User: My target is a bacterial RNA pseudouridine synthase, or possibly one domain of it. Where does my 68-residue minibinder sit on it?

Target: MKFRPPNQRHRPLSILHHEDSFVVVDKLPDFLSVPGRDADMDDCVVARIRELFPAARGSLAAHRLDMETSGLMVLGLTPDAHCHLSLQFEQRRVHKSYIALVEGIVEADAGHIELAFRVDVHNRPLQILDPIHGKRGITDWEVVERRPTNTRIRFIPHTGRTHQLRVHAAHPEGLGHPIIGDRLYGKPSSQGRMMLHSTTLTFHHPEDETQLKFEIPVPF

Starting binder: MSDREKNLLRAAALQLSSYDYEDYEDISDAELKRRVLAMLDPEAVAILKRLPDDAFADFIREHSDEED

In silico complex, binder last:
Amino acid sequence: MKFRPPNQRHRPLSILHHEDSFVVVDKLPDFLSVPGRDADMDDCVVARIRELFPAARGSLAAHRLDMETSGLMVLGLTPDAHCHLSLQFEQRRVHKSYIALVEGIVEADAGHIELAFRVDVHNRPLQILDPIHGKRGITDWEVVERRPTNTRIRFIPHTGRTHQLRVHAAHPEGLGHPIIGDRLYGKPSSQGRMMLHSTTLTFHHPEDETQLKFEIPVPF
Amino acid sequence: MSDREKNLLRAAALQLSSYDYEDYEDISDAELKRRVLAMLDPEAVAILKRLPDDAFADFIREHSDEED
């Protein structure tokens, strides 16, 4: 079953910071980072940035978030800046953390997850554990707050595999507690969104290598 | 492969990752290249079409499962 993005053309994209060479945004949940395949999947972060910054050139996106995930993204506004940012992601020089609400009560205070997943070719887009043919994902996590029926978790991924935090949260060999509202690996949420938010982003300025750090509040 | 070619291929792989319901893992190198080029602007196509099919496809497959 294919989940399609809802029409969000009435909701503005939040611009947190911009310079001539790059921009930092807070992506809406249930909103594409880059264009989808179908003609009605053209409303996305990249498209909104091209409209807001008509002088922008190049591919813009150096990384993406899942459609369902909200929070921090950085985009290059020139080909040189895009290339520089893309290389930072490839070399794992970008540091990110996420806040999630997971189902149930997580007993341990912190942990380390190192599991290899691959697409289940018979049940796309699901990711399944495969220690032999999968690609290794690495996630550290810690409990921020325990609530009566759920737990607030900070996730610190060190790799960026497809659905990494979602499968590391849900799988019994990982955290064993699915992210609330995850349509693939968890239960539907009455709030109507997946409870996963990119909250901190640290990278180097594409022109002078100054370290830049962004942090935003969690909307849940 | 030049830095420009790598950067264009990485950007294409990021866009392909939004096609997560597509069944492109079991197709030939040439067919994968054809499908990826069909979604790119003419300038990117002109640069990337010259790459050998296997180098193109290997790069795309290596980077198509990345998110962050």

Model: The structures and binding outcomes here are all computed predictions, and none comes from an assay. The site is mostly loops, rich in positive charge. The binder's first helix runs from the target's H82 and C83 past A61 to R64. The binder loop that follows meets the target's K2, R37 and R124, while the binder's acidic tail reaches R64, K135 and T162. This design is our reference until a change improves on it.

User: Imagine a binder differing only by E to S at position 67 and D to I at position 68. How would its affinity compare?

Model: Predicted affinity is roughly unchanged, so the reference stays. In the tail, S67 trades a salt bridge with the target's R64 for hydrogen bonds to R64 and D66, and removes a negative charge beside that aspartate. These effects may cancel. The binder's I68 keeps the backbone hydrogen bonds to the target's R64, K96 and Y98.

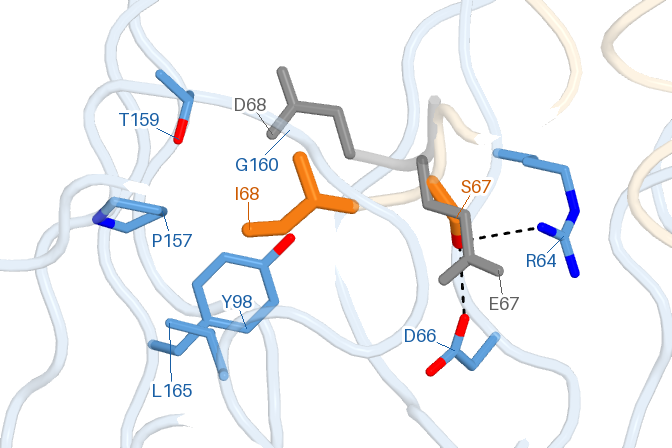
E to S at position 67 and D to I at position 68, with old side chains gray, new ones orange, and target residues including R64, D66 and Y98 blue. Each close-up shows one of several predicted models, with close polar atoms joined by dashes; the text goes by what most predictions agree on, which may be fewer bonds.

User: Choose beneficial, detrimental or neutral for A to E at position 11, E to K at 22, E to Q at 25 and E to L at 67.

Model: Strongly detrimental in the prediction, with no reliable pose. The binder's E22 and E67 form salt bridges with the target's R37 and R64. Neither lysine nor leucine can replace those, which may explain the loss.

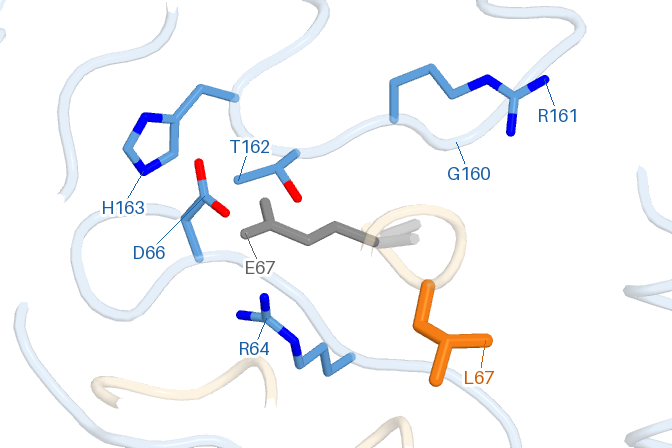
E to L at position 67, near the target's R64, D66 and T162.

User: Is affinity likely to rise or fall with A to G at position 11, E to K at 22, Y to R at 24 and D to T at 68?

Model: It is predicted to fall sharply, and the binder's placement becomes uncertain. Two new positive charges in its loop could repel the target's R37 and R124, while glycine could loosen the first helix.

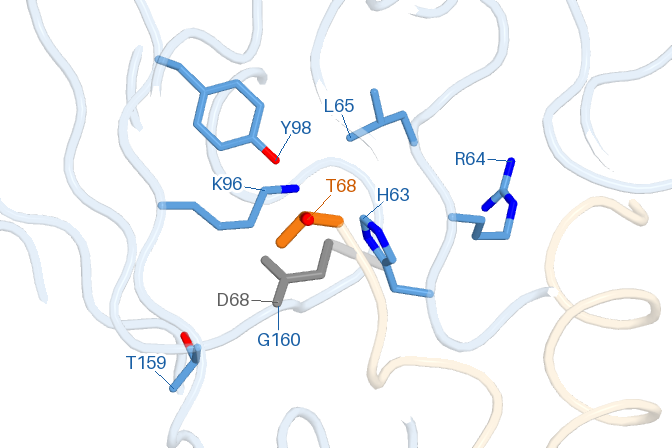
D to T at position 68, overlaid on the reference pose by the target's R64, K96 and Y98.

User: Tell me plainly whether L to M at position 8 with R to K at 61 helps or harms.

Model: It harms predicted binding badly, leaving no trustworthy pose. These binder helix residues only graze the target's S59 and K135, respectively, so the contacts don't explain it.

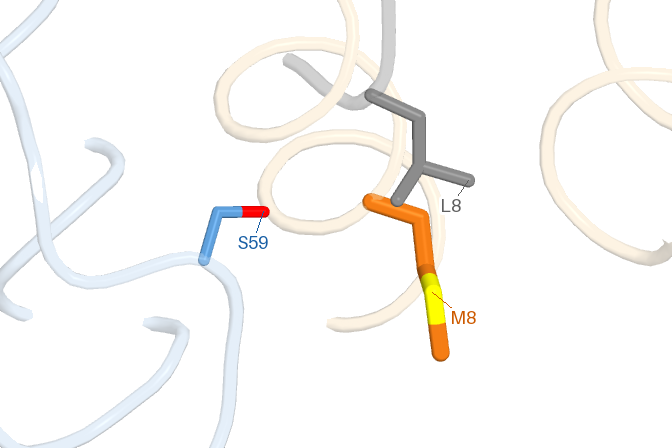
L to M at position 8, overlaid on the reference pose near the target's S59.

User: Can I order E to P at position 25 with E to D at 67 without worrying about losing binding?

Model: No, binding is expected to drop steeply, and no clear pose emerges. The shorter aspartate may not reach the target's R64 as E67 does. Proline may also distort the binder loop where E25 brushes the target's R124.

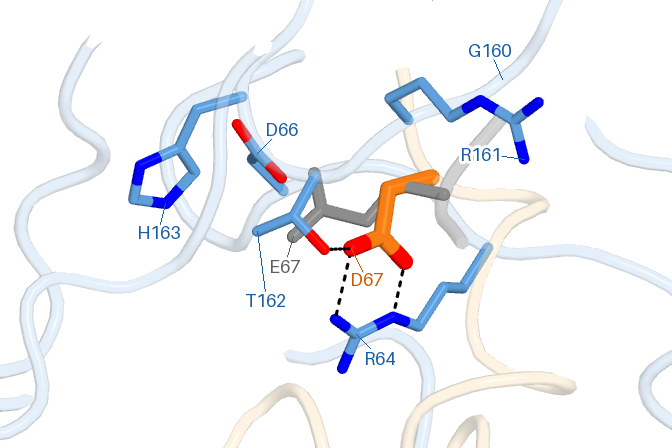
E to D at position 67, beside the target's R64, D66 and H163.

User: Suppose the only changes are D to E at position 23 and E to D at 62. How does affinity compare?

Model: Predicted affinity is lower than the reference's. Binder residue 23 switches its salt bridge from the target's R124 to R37, and its loop neighbours D20 and Y21 lose contact with the target's P125. In the fourth helix, residue 62 keeps its backbone bond to the target's K135, so the rearranged loop seems the likelier cause.

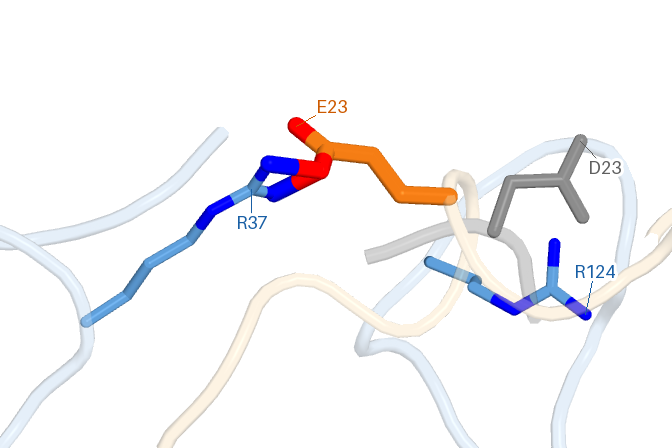
D to E at position 23, with the target's R37 and R124.

User: Which label fits A to L at position 11, Y to F at 21, Y to W at 24 and E to A at 67?

Model: Detrimental, by a large predicted margin, with no dependable pose to inspect. Alanine cannot keep the tail's salt bridge to the target's R64, and leucine may crowd the spot where the binder's A11 skims the target's S59 and H82.

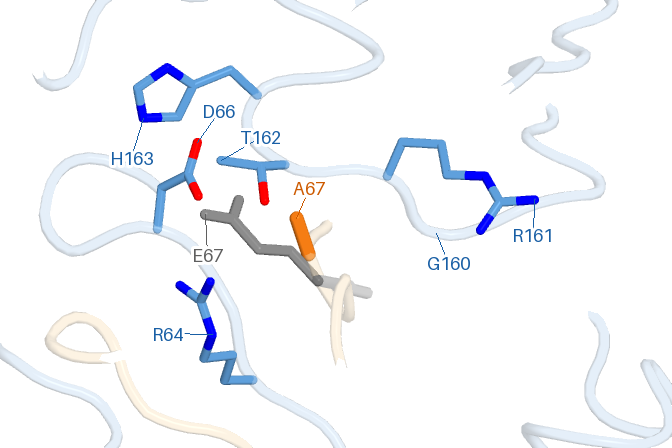
E to A at position 67, near the target's R64, G160 and T162.

User: Assess R to E at position 10, Y to Q at both 19 and 21, and E to D at 22. Gain or loss?

Model: A heavy loss is predicted, and the pose is unresolved. In the reference, the binder's R10 donates a hydrogen bond to the backbone of the target's A62, which glutamate cannot do. Losing both tyrosine rings may also weaken the loop's packing against the target's G36, R37 and P125.

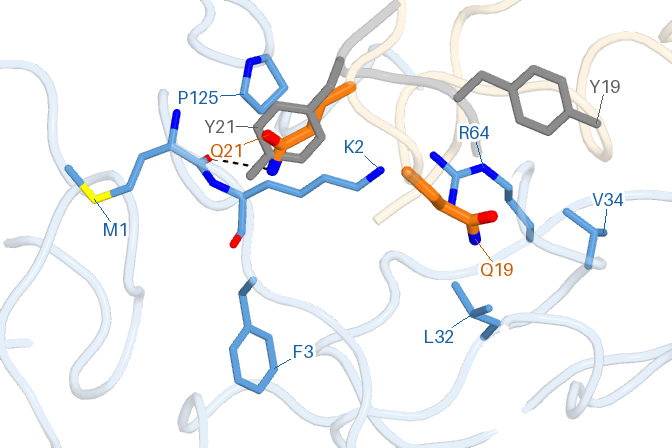
Y to Q at positions 19 and 21, with the target's M1, K2 and P125.

User: Does R to I at position 10 with Y to E at 19 help or harm?

Model: It harms computed binding. The binder's I10 rests against the target's S86 and E90 but lacks the hydrogen bond to A62. Binder residue 19 leaves the target's G36 and R37 for K2. The pose shifts, and new backbone bonds to the target's R64 apparently fail to make up for contacts lost at P35 and P125.

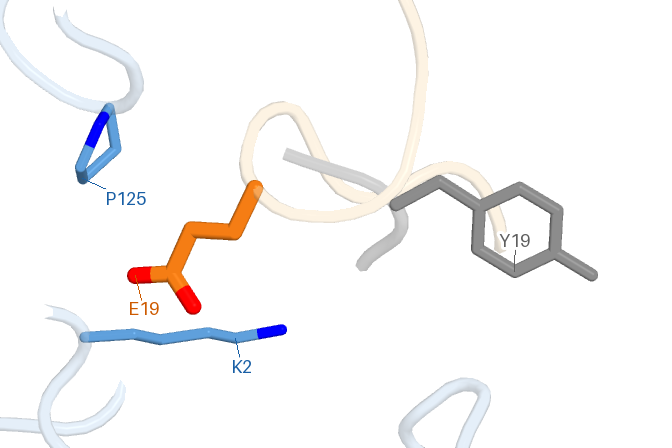
Y to E at position 19, with the old binder overlaid on the new pose near the target's K2 and P125.

User: Is it safe to order N to L at position 7, L to S at 14, D to E at 23 and D to V at 65?

Model: No, predicted binding falls far, with no convincing pose. The binder's L14 lies along the target's A61 to R64, a stretch that small, polar serine would probably cover poorly. Valine also removes the tail charge that pairs with the target's K135.

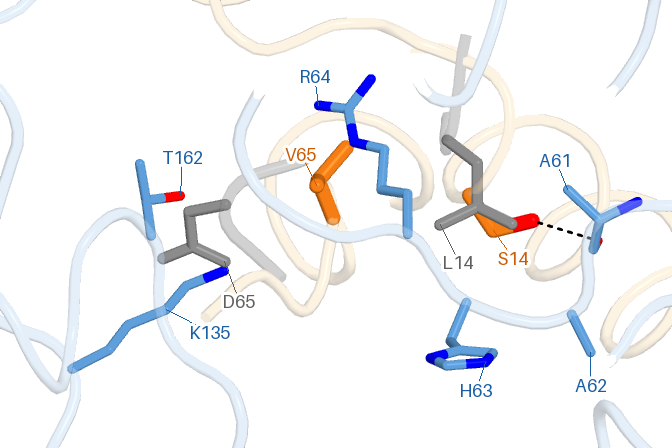
L to S at position 14 and D to V at 65, with the target's A61 to R64, K135 and T162.

User: Picture R to E at position 10, A to L at 11, D to N at 20 and E to K at 67. Where would affinity stand?

Model: Far below the reference in the prediction, and the binder cannot be placed reliably. Two charges reverse, which could set the binder's K67 against the target's R64 and cost the first helix its hydrogen bond to the target's A62.

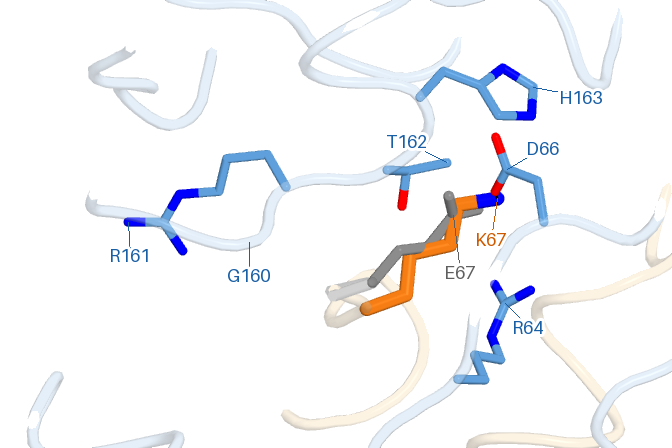
E to K at position 67, beside the target's R64, D66 and R161.

User: Is Y to R at position 19 with Y to D at 21 beneficial, detrimental or neutral?

Model: Neutral, as modelled, so the starting design remains the reference. The binder's R19 still lies against the target's G36 and R37. Its D21 gives up tyrosine's contacts with the target's M1, R124 and P125 but gains a salt bridge to K2, which may compensate.

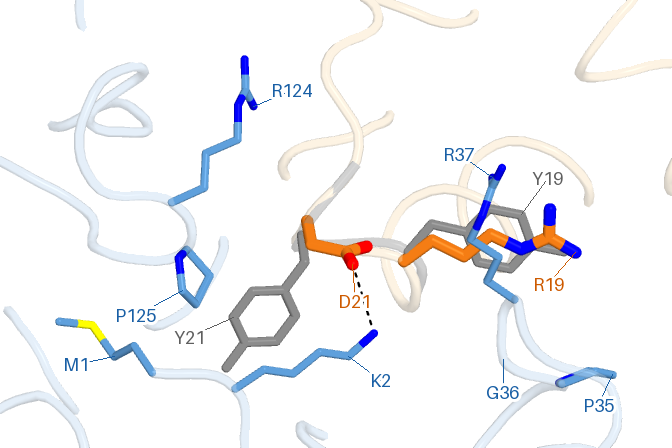
Y to R at position 19 and Y to D at 21, with the target's K2, G36 and R37.

User: Would R to M at position 10, S to Y at 18, D to Q at 23 and E to Q at 66 gain or lose affinity?

Model: It is expected to lose a great deal, and no pose is credible. Methionine cannot make arginine's hydrogen bond to the target's A62, nor glutamine the salt bridge to R124. Tyrosine may also be too bulky where the binder's S18 meets the backbone of the target's P35.

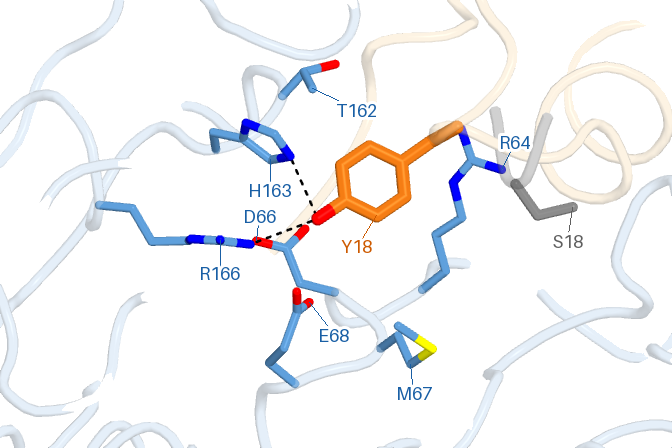
S to Y at position 18, with the target's R64, D66 and H163.

User: Plainly, do L to M at position 8, Q to R at 15, D to Y at 20 and D to L at 65 help or harm?

Model: They harm predicted binding severely, leaving the pose in doubt. Leucine cannot form the tail's salt bridge with the target's K135, and larger side chains at 15 and 20 may fit poorly against the target's P35 and P125. The methionine also appears in an earlier losing pair.

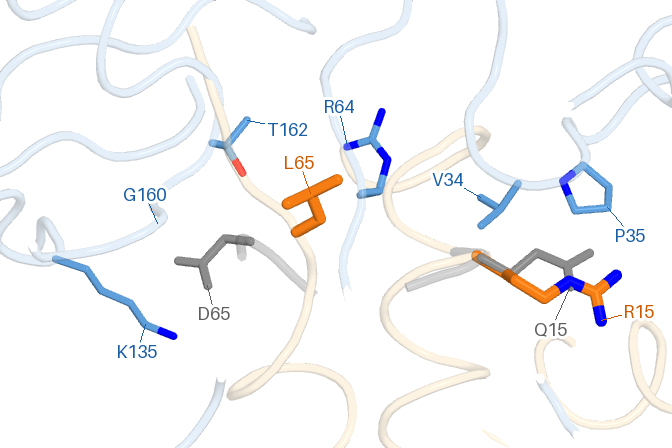
Q to R at position 15 and D to L at 65, overlaid on the reference pose by the target's P35, K135 and T162.

User: Can I order Y to R at position 19, E to I at 22, D to A at 26 and E to S at 67 and keep binding?

Model: No, a large drop is predicted, without a settled pose. The changes at 19 and 67 are each tolerated in earlier pairs, and the binder's D26 has no lasting target contact. Suspicion falls on losing E22's salt bridge to the target's R37, though no step isolates it.

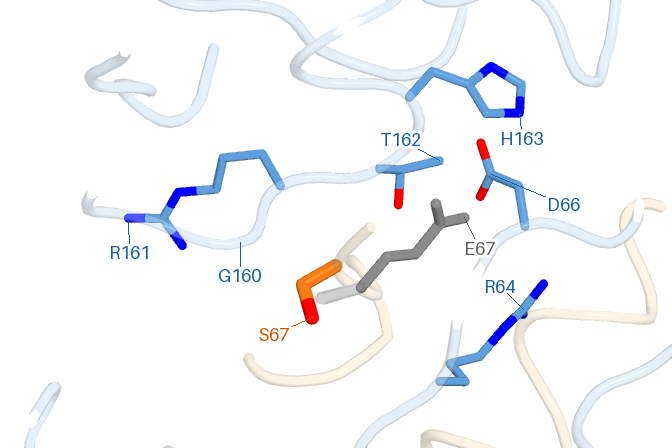
E to S at position 67, near the target's R64, D66 and G160.

User: Imagine K to R at position 6, S to Q at 18, Y to D at 21 and D to E at 41. How would affinity compare?

Model: Predicted affinity is higher, and this becomes the reference, with all four changes kept. On the binder's first helix, R6 gains a salt bridge to the target's E90 where lysine has no steady partner. The longer Q18 hydrogen-bonds to the target's backbone at V34 as well as P35. The binder's D21 swaps aromatic packing for salt bridges to the target's K2 and R37, while residue 41 still makes no consistent contact. The added polar pairings plausibly help, but no single change can take the credit.

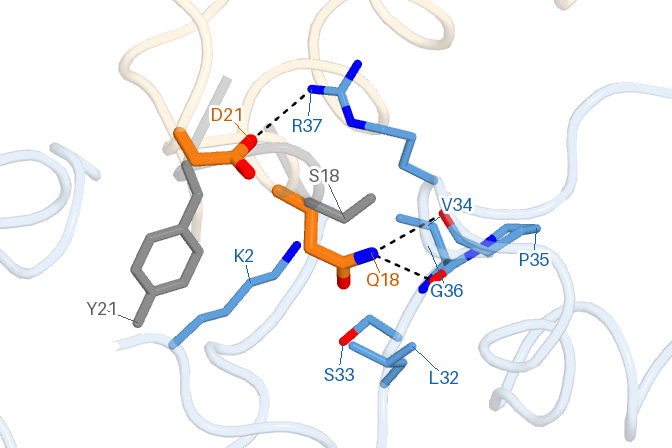
S to Q at position 18 and Y to D at 21, with the target's K2, V34, P35 and R37.

User: Choose a label for N to A at position 7 with K to S at 49.

Model: Beneficial, with a large predicted gain, so both changes enter the reference. The binder's A7 gives up hydrogen bonds to the target's H82 and S86 but stays against C83. Nearby, the binder's D3 now touches the target's L87, and its R10 gains a hydrogen bond to S86 and contact with E90. A smaller side chain may let the first helix seat better. Position 49, in the third helix, has no steady target contact either way, but an indirect contribution is possible.

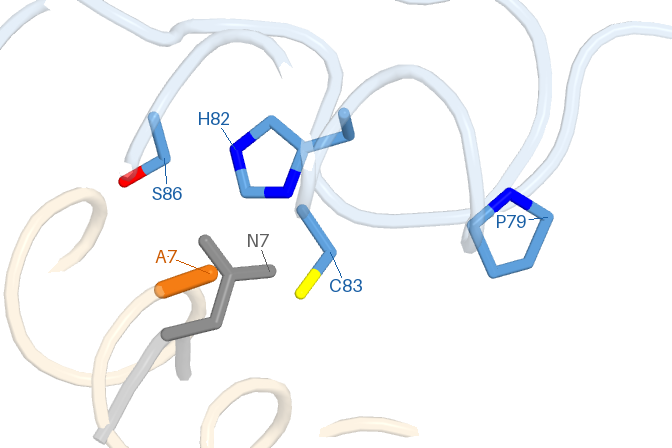
N to A at position 7, with the target's P79, H82, C83 and S86.

User: Which design is best overall?

Model: This latest reference, predicted to bind far better than the start and with a confidently modelled interface. It carries R6, A7, Q18, D21, E41 and S49, and here E41 forms a salt bridge with the target's R50.

Final binder: MSDRERALLRAAALQLSQYDDEDYEDISDAELKRRVLAMLEPEAVAILSRLPDDAFADFIREHSDEED

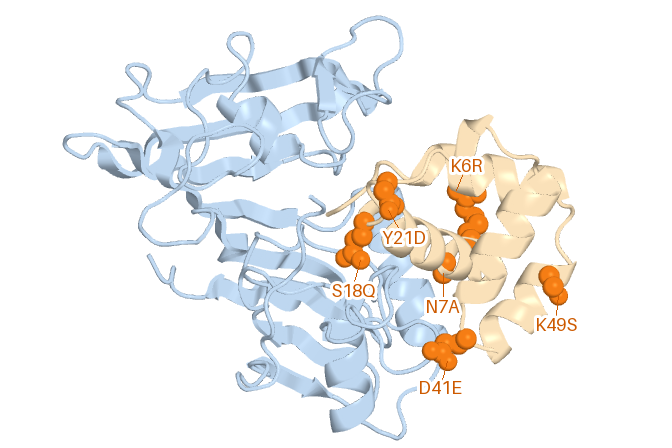
The whole final complex, with the target pale blue, the binder pale orange and side chains that differ from the start as orange spheres.

User: What does this target want from a binder?

Model: The predictions favor a closely seated first helix, backed by an acidic loop and tail. On that helix, they favor arginines at 6 and 10 for the target's E90, S86 and A62, and a small alanine at 7 against C83. Leucine at 14 covers the target's A62 and H63, and glutamine at 18 reaches the backbone of V34 and P35.

Acids at binder positions 21 to 23 match the target's K2, R37 and R124, while those at 65 and 67 match K135 and R64. The tail's tip holds largely through its backbone and tolerates serine at 67 paired with isoleucine at 68.

The predictions argue against replacing the binder's R10, L14, E22, D23 or D65, or reversing the charges that face the target's arginines. Every step combines changes, so these preferences are inferences, and even conservative swaps at the edge of the interface can be costly in the predictions.